Student: The target is a cold shock domain-containing protein from the Terrabacteria group.

Target: MARGKIKRIFAERGYGFIRLEDNSEVFFHRSSVKDTAFESLAEGQEVEVQVQSAARGPRASEVKPVQEQSRT

Starting nanobody, numbered sequentially: QVQLVESGGGLVQAGGSLRLSCAASGATIIDMYMTWFRQAPGKEREFVAAVNGFTGGTTYLPSVKGRFTISRDNAKNTVYLQMSSLKPEDTAVYYCGGFIVEEYDEPGNDFYWGQGTQVTVSS

Predicted starting complex, target first:
């Protein structure tokens, strides 16, 4: 799993783009969103991402919110 | 209606450089997610690099990162792939591809492909 931030969401189309920590950018489709609803994701939100190669380029096979450890 | 036309392929010795061009018509590249792929004989088509016209973001195949650079000339509506430090394993037909970001439908036929340009790297 890689860490990234949602760069852009096209909510009416059901997809978006994530900027990863290595400055690459990966496409994601709503069907790959886990542990939350696609509609609850926001631009700038941190996510964990599994990336795979696909016929139309690299894309997220899994996108889920970052799990926080208790700090307090 | 969107057409992508590649050019700039050829024969080059190992260690050499080439610049590929992808001229787009029927849409402006600032609205598109533009990609380069390659396919060597007997192998599956492989992603090489992409640039997102909306975000400016780029992505590279790990084996070409640092050797290849994707760039754009918006006035000419053209995307480039500058290839350096070429190796024989970079030999392939290189394809330009892409989609209009706000019109793309994953199940649909809205992904456009060029016809390809041959790159041959001799040892």
């Amino acid at each position: 799993m890689a860490r990234g931030k949602i760069k852009r969401i096209f909510a009416e189309r059901g997809y978006g783009f994530i900027r990863l920590e290595d400055n690459s950018e990966v496409f994601f489709h709503r069907s790959s969103v886990k542990d939350t609803a696609f509609e609850s994701l926001a631009e700038g939100q941190e996510v964990e991402v599994q990336v795979q190669s696909a016929a139309r380029g690299p894309r997220a096979s899994e996108v889920k919110p970052v799990q926080e450890q208790s700090r307090t | 209606q969107v057409q992508l036309v590649e050019s700039g392929g050829g024969l080059v010795q190992a260690g050499g450089s080439l610049r590929l061009s992808c001229a787009a018509s029927g849409a402006t590249i600032i609205d598109m997610y533009m990609t380069w792929f390659r396919q060597a004989p007997g192998k599956e088509r492989e992603f090489v690099a992409a640039v997102n016209g909306f975000t400016g973001g780029t992505t590279y195949l790990p084996s070409v990162k640092g050797r290849f650079t994707i760039s754009r000339d918006n006035a000419k509506n053209t995307v480039y792939l500058q290839m350096s430090s070429l190796k024989p394993e970079d030999t392939a037909v290189y394809y330009c591809g892409g989609f209009i970001v706000e019109e793309y439908d994953e199940p649909g036929n809205d992904f456009y492909w060029g016809q390809g340009t041959q790159v041959t790297v001799s040892s």

Tutor: All the structures and changes in binding here are predictions, not measurements.

Student: What do the binder substitutions G56I and F99W do?

Tutor: By the model, this variant is far more likely to bind, and it becomes the working design. Binder F99 rests against target F17, while the larger W99 also reaches target F27. Position 56 makes no lasting contact before or after, so wider aromatic packing is a plausible cause, though neither substitution is tested alone.

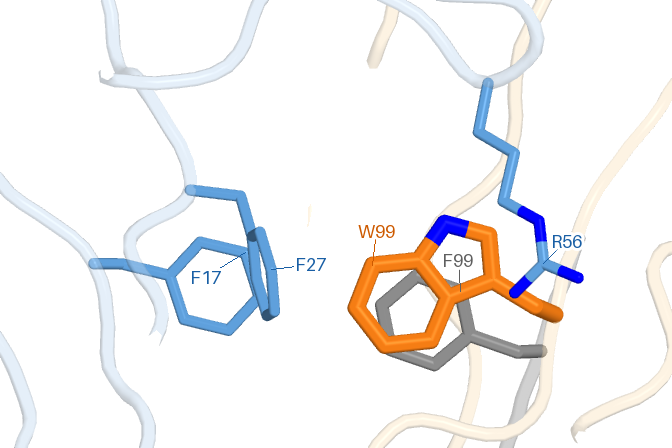
F99W beside target F17, F27 and R56, with the old side chain gray, the new one orange and target residues blue. Throughout, dashed lines are the polar contacts of just the one model drawn; the text follows the consensus of the predictions, so the two can differ.

Student: What about T55E, T58A, N109D and D110N?

Tutor: Binding is predicted to be far less likely, and the variant cannot be placed reliably. Binder T55 had touched target K7 and F17 and hydrogen-bonded to target E25, which might repel a glutamate. The other three positions only grazed the target.

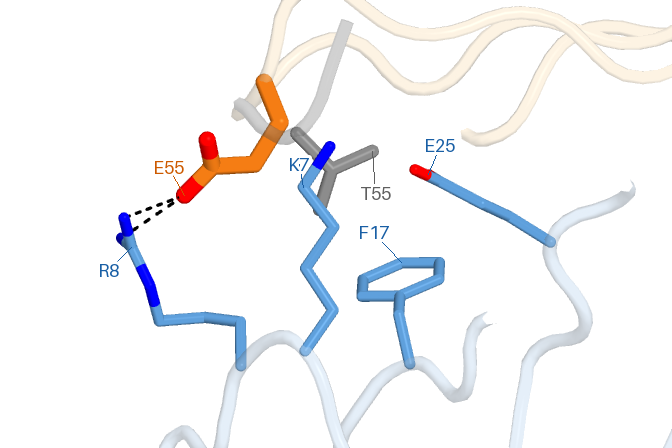
T55E with target K7, R8, F17 and E25.

Student: And F54Y, T58W, Y104E and N109Q?

Tutor: The model rates this variant much less likely to bind. Binder Y104 lay against target Y15 and F27 and hydrogen-bonded to target R59, whereas E104 only brushes target R13. Losing that ring probably outweighs the new backbone hydrogen bond between binder W58 and target E25.

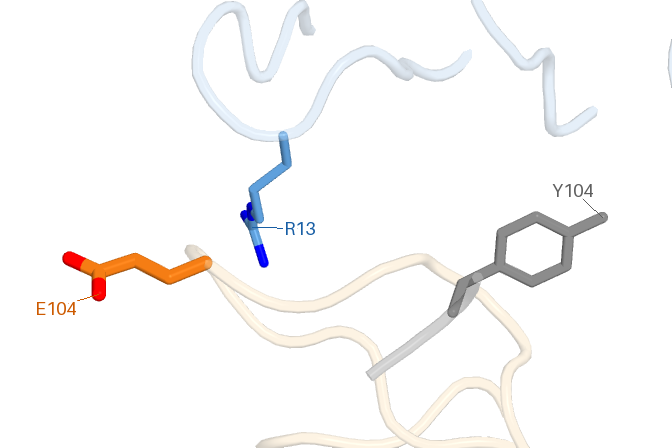
Y104E near target R13, with the old binder laid onto the new pose.

Student: How do G57F and E106I fare?

Tutor: They make binding far less likely in the model, with no dependable structure. Binder E106 had touched target H29 and formed a salt bridge with target R59, which isoleucine cannot do. Phenylalanine may also crowd the spot where binder G57 skimmed target E25.

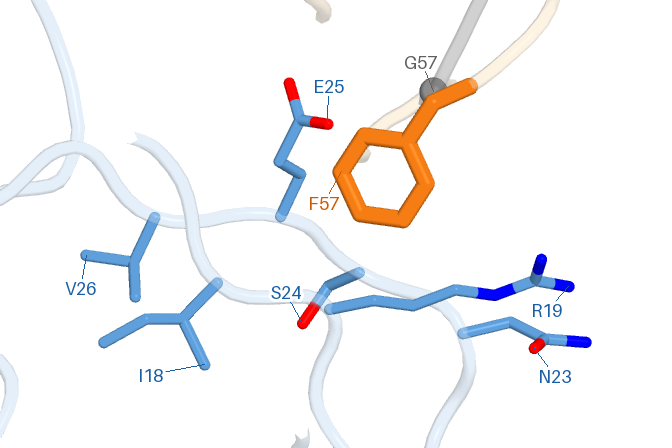
G57F laid onto the earlier pose, near target R19, S24 and E25.

Student: What happens with T55D and F111Y?

Tutor: This variant is less likely to bind, by the model. Binder D55 still touches target K7, but the threonine's hydrogen bond to target E25 gives way to two neighboring negative charges. That seems the likelier problem, since either ring at binder position 111 lies against target R56.

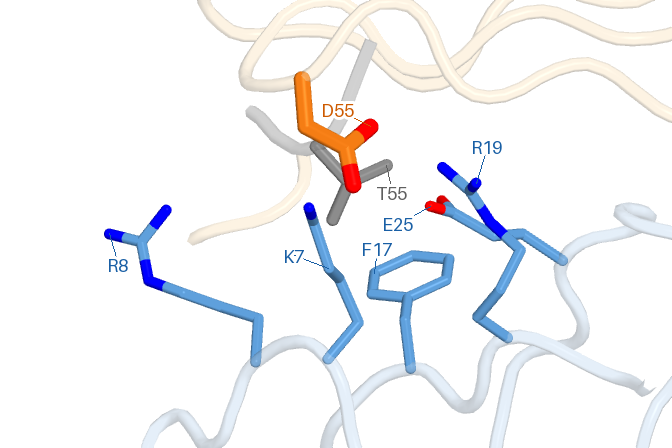
T55D among target K7, F17 and E25.

Student: And Y104Q with N109L?

Tutor: The predicted chance of binding falls sharply. Binder Q104 makes a backbone hydrogen bond to target Y15 but lacks the tyrosine's packing against target Y15 and F27. Binder E106 also loses target H29 and R59, so the ring may help seat the loop. Position 109 remains peripheral.

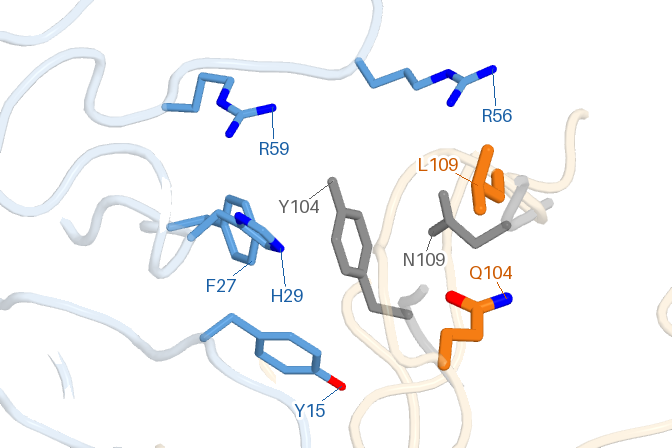
Y104Q and N109L with target Y15, F27, H29, R56 and R59.

Student: What about T55E with F111W?

Tutor: The model finds binding much less likely and settles on no clear arrangement. An acid again replaces the hydroxyl that bonded to target E25, which suggests repulsion. A bulkier ring where binder F111 met target R56 could also contribute.

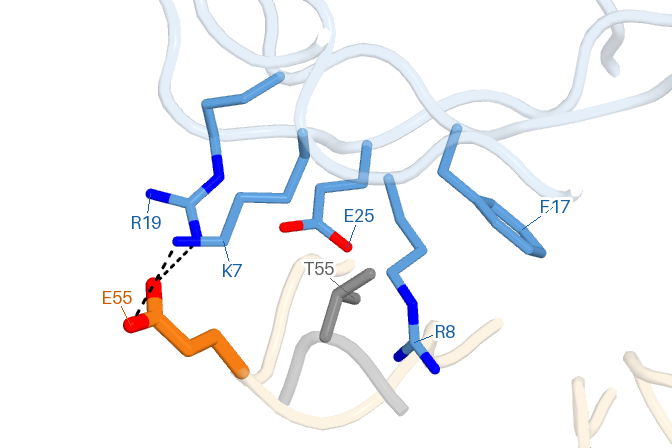
T55E beside target K7, F17, R19 and E25.

Student: What do T28S and F54R do?

Tutor: The variant is predicted to be more likely to bind, and both substitutions join the working design. Binder F54 leaned on target R8 and F10. R54 keeps the F10 contact and adds a backbone hydrogen bond to R8, perhaps offsetting the nearness of two positive charges. Neither residue at binder position 28 engages the target consistently.

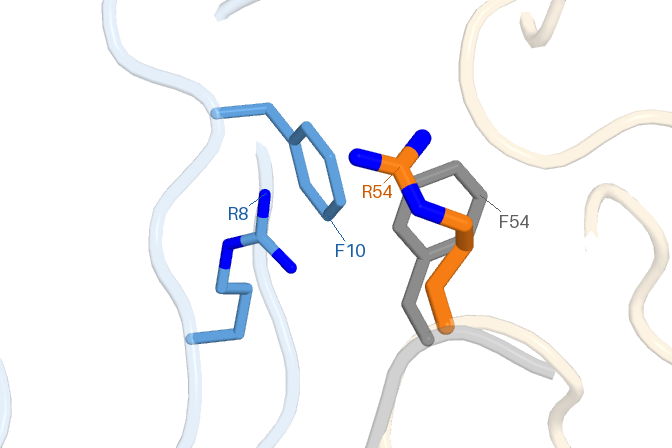
F54R with target R8 and F10.

Student: How about Y33V, G57A, E103N and F111I?

Tutor: Binding becomes far less likely, by the model, and there is no trustworthy structure to inspect. Binder Y33 had rested on target F17, and binder F111 on target R56. Smaller branched side chains may replace those rings poorly, though the other substitutions could matter too.

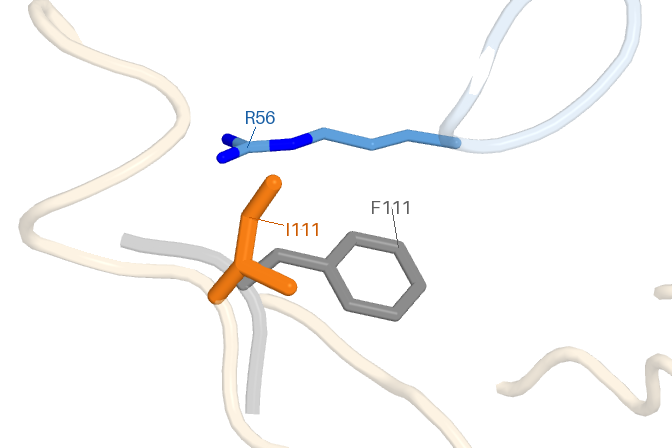
F111I laid onto the earlier pose, beside target R56.

Student: And V101Y with F111Y?

Tutor: This pair comes out much less likely to bind in the model. Binder V101 touched both target F10 and F17. Y101 keeps F17 and the backbone bond to target Y15 but loses F10, as does binder E102. Binder Y111 still meets target R56, so uncovering F10 may be the cost.

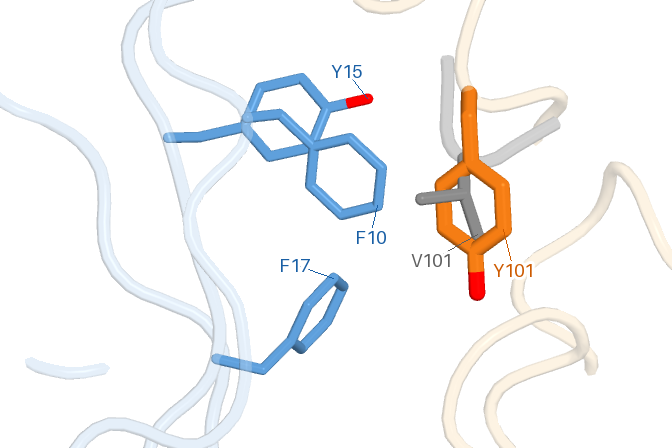
V101Y with target F10, Y15 and F17.

Student: What comes of R54E, T58A, V101Y and D110N?

Tutor: The predicted likelihood of binding drops steeply. Binder R54 and V101 both contacted target F10, so replacing them together may disturb that patch. With the variant's placement uncertain, this remains a guess.

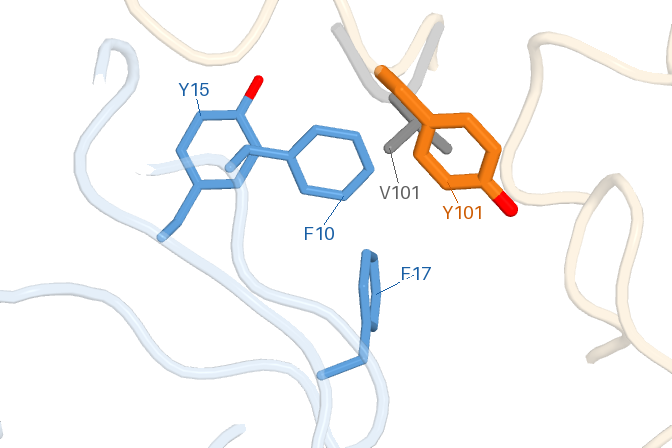
V101Y laid onto the earlier pose, near target F10, Y15 and F17.

Student: And V101Y with N109D?

Tutor: That too is far less likely to bind, by the model. Binder position 109 trades a hydrogen bond to target R56 for a salt bridge. However, binder Y101 lies against target Y15 and F17 and misses F10, while binder E102 loses F10 and binder Y104 loses its bond to target R59. The new charge pair apparently cannot compensate.

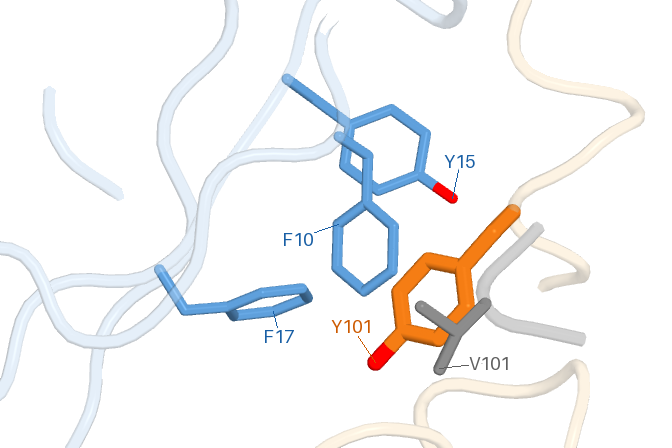
V101Y beside target F10, Y15 and F17.

Student: What about Y33W and R54F?

Tutor: The model makes binding much less likely. Binder W33 touches target F17 as tyrosine did, but binder N52 and T55 lose their packing against target E25 and F17, respectively. The larger ring may displace its neighbors, and restoring binder F54 also gives up the backbone bond to target R8.

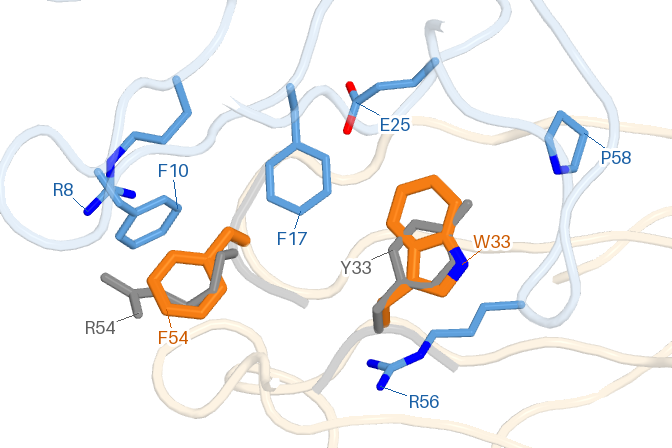
Y33W and R54F with target R8, F10, F17 and E25.

Student: How do Y104W and F111M compare?

Tutor: The variant is predicted to be about as likely to bind, so the working design stays. Binder W104 retains target Y15 and F27 and spreads onto H29, R56 and R59, while binder M111 keeps target R56. Binder E106 switches its salt bridge from target R59 to R13. Another aromatic seems tolerated at 104, but broader contact brings no evident gain.

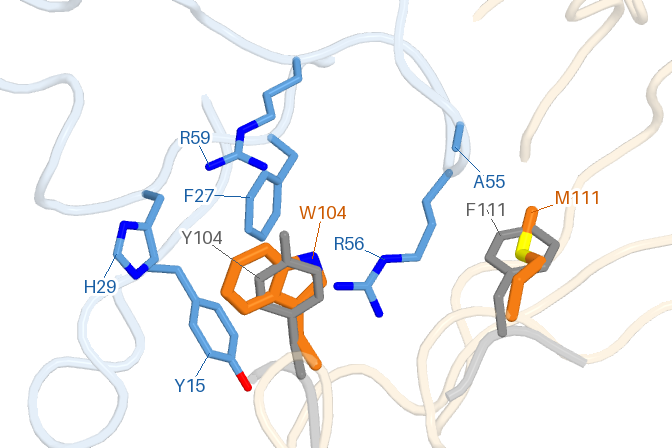
Y104W and F111M among target Y15, F27, H29, R56 and R59.

Student: What about G53S, V101Y, P107D and F111Y?

Tutor: By the model, this variant is more likely to bind, and it becomes the working design. Here binder Y101 holds both target F10 and F17, as valine did, and binder W99 gains a hydrogen bond to target Y15. Since V101Y with F111Y fared badly, G53S, P107D or both appear to change how that pair fits. The contacts don't show how: binder S53 has no stable partner on the target, and D107 only brushes target R56.

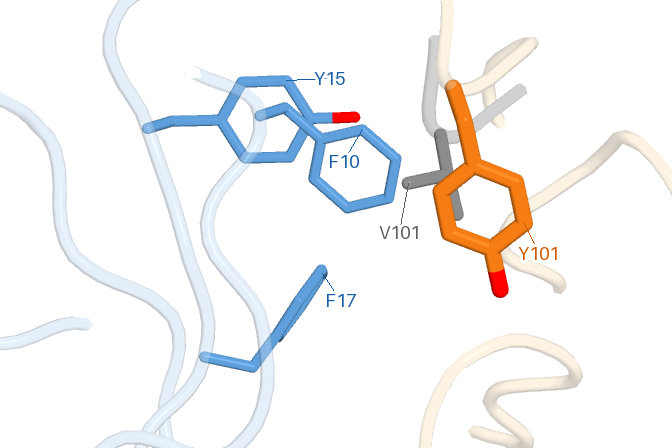
V101Y near target F10, Y15 and F17.

Student: And G57L with D110A?

Tutor: Binding is predicted to be far less likely, with no reliable placement. In the working design, binder D110 forms a salt bridge with target R56, which alanine cannot keep. Leucine may also be too bulky where binder G57 skims target R19 and E25.

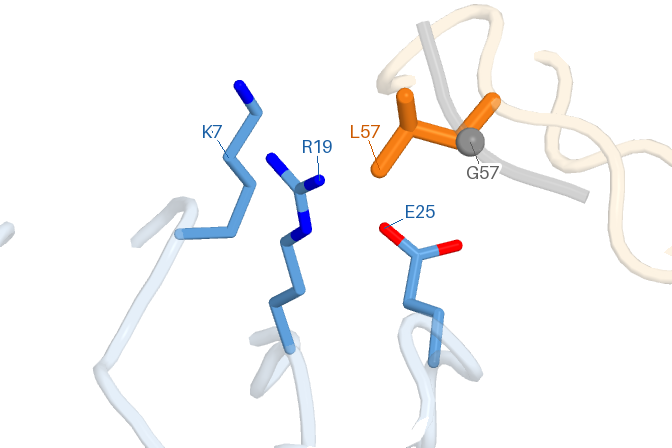
G57L with target K7, R19 and E25.

Student: Which design is best overall?

Tutor: The working design, carrying T28S, G53S, F54R, G56I, F99W, V101Y, P107D and F111Y. The model is confident of its interface and rates it far more likely to bind than the starting nanobody.

Its sequence: QVQLVESGGGLVQAGGSLRLSCAASGASIIDMYMTWFRQAPGKEREFVAAVNSRTIGTTYLPSVKGRFTISRDNAKNTVYLQMSSLKPEDTAVYYCGGWIYEEYDEDGNDYYWGQGTQVTVSS

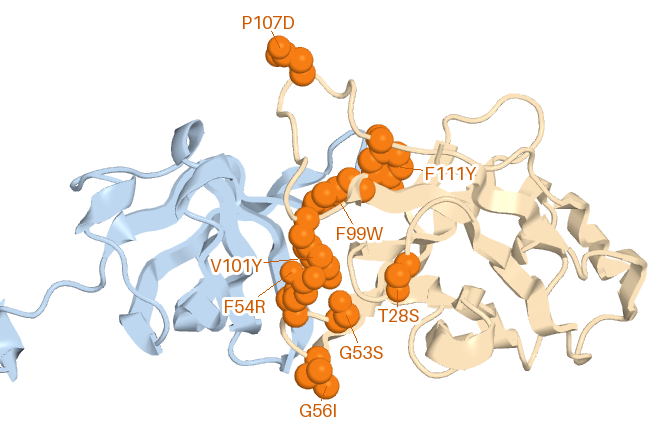
The final complex, with the target pale blue, the binder pale orange and side chains that differ from the start as orange spheres.

Student: So what does this target want from a binder?

Tutor: The predictions favor covering the target's aromatic patch of F10, Y15, F17 and F27 with binder Y33, W99, a large aromatic at 104, and a residue at 101 that reaches both F10 and F17. Valine does that, while tyrosine does so only alongside G53S and P107D.

Around the patch, they favor neutral hydrogen-bonding side chains at binder N52 and T55 facing target E25, and acids at binder E106 and D110 facing target R59 and R56, respectively. Binder R54 covers target F10, and a ring or possibly methionine at binder 111 lies against target R56. Framework F37 and F47 rest on the target loop from A55 to P58.

They disfavor acids at binder 55, glutamate or glutamine at 104, and replacing binder Y33 or G57. Every variant combines substitutions, so each of these preferences is an inference.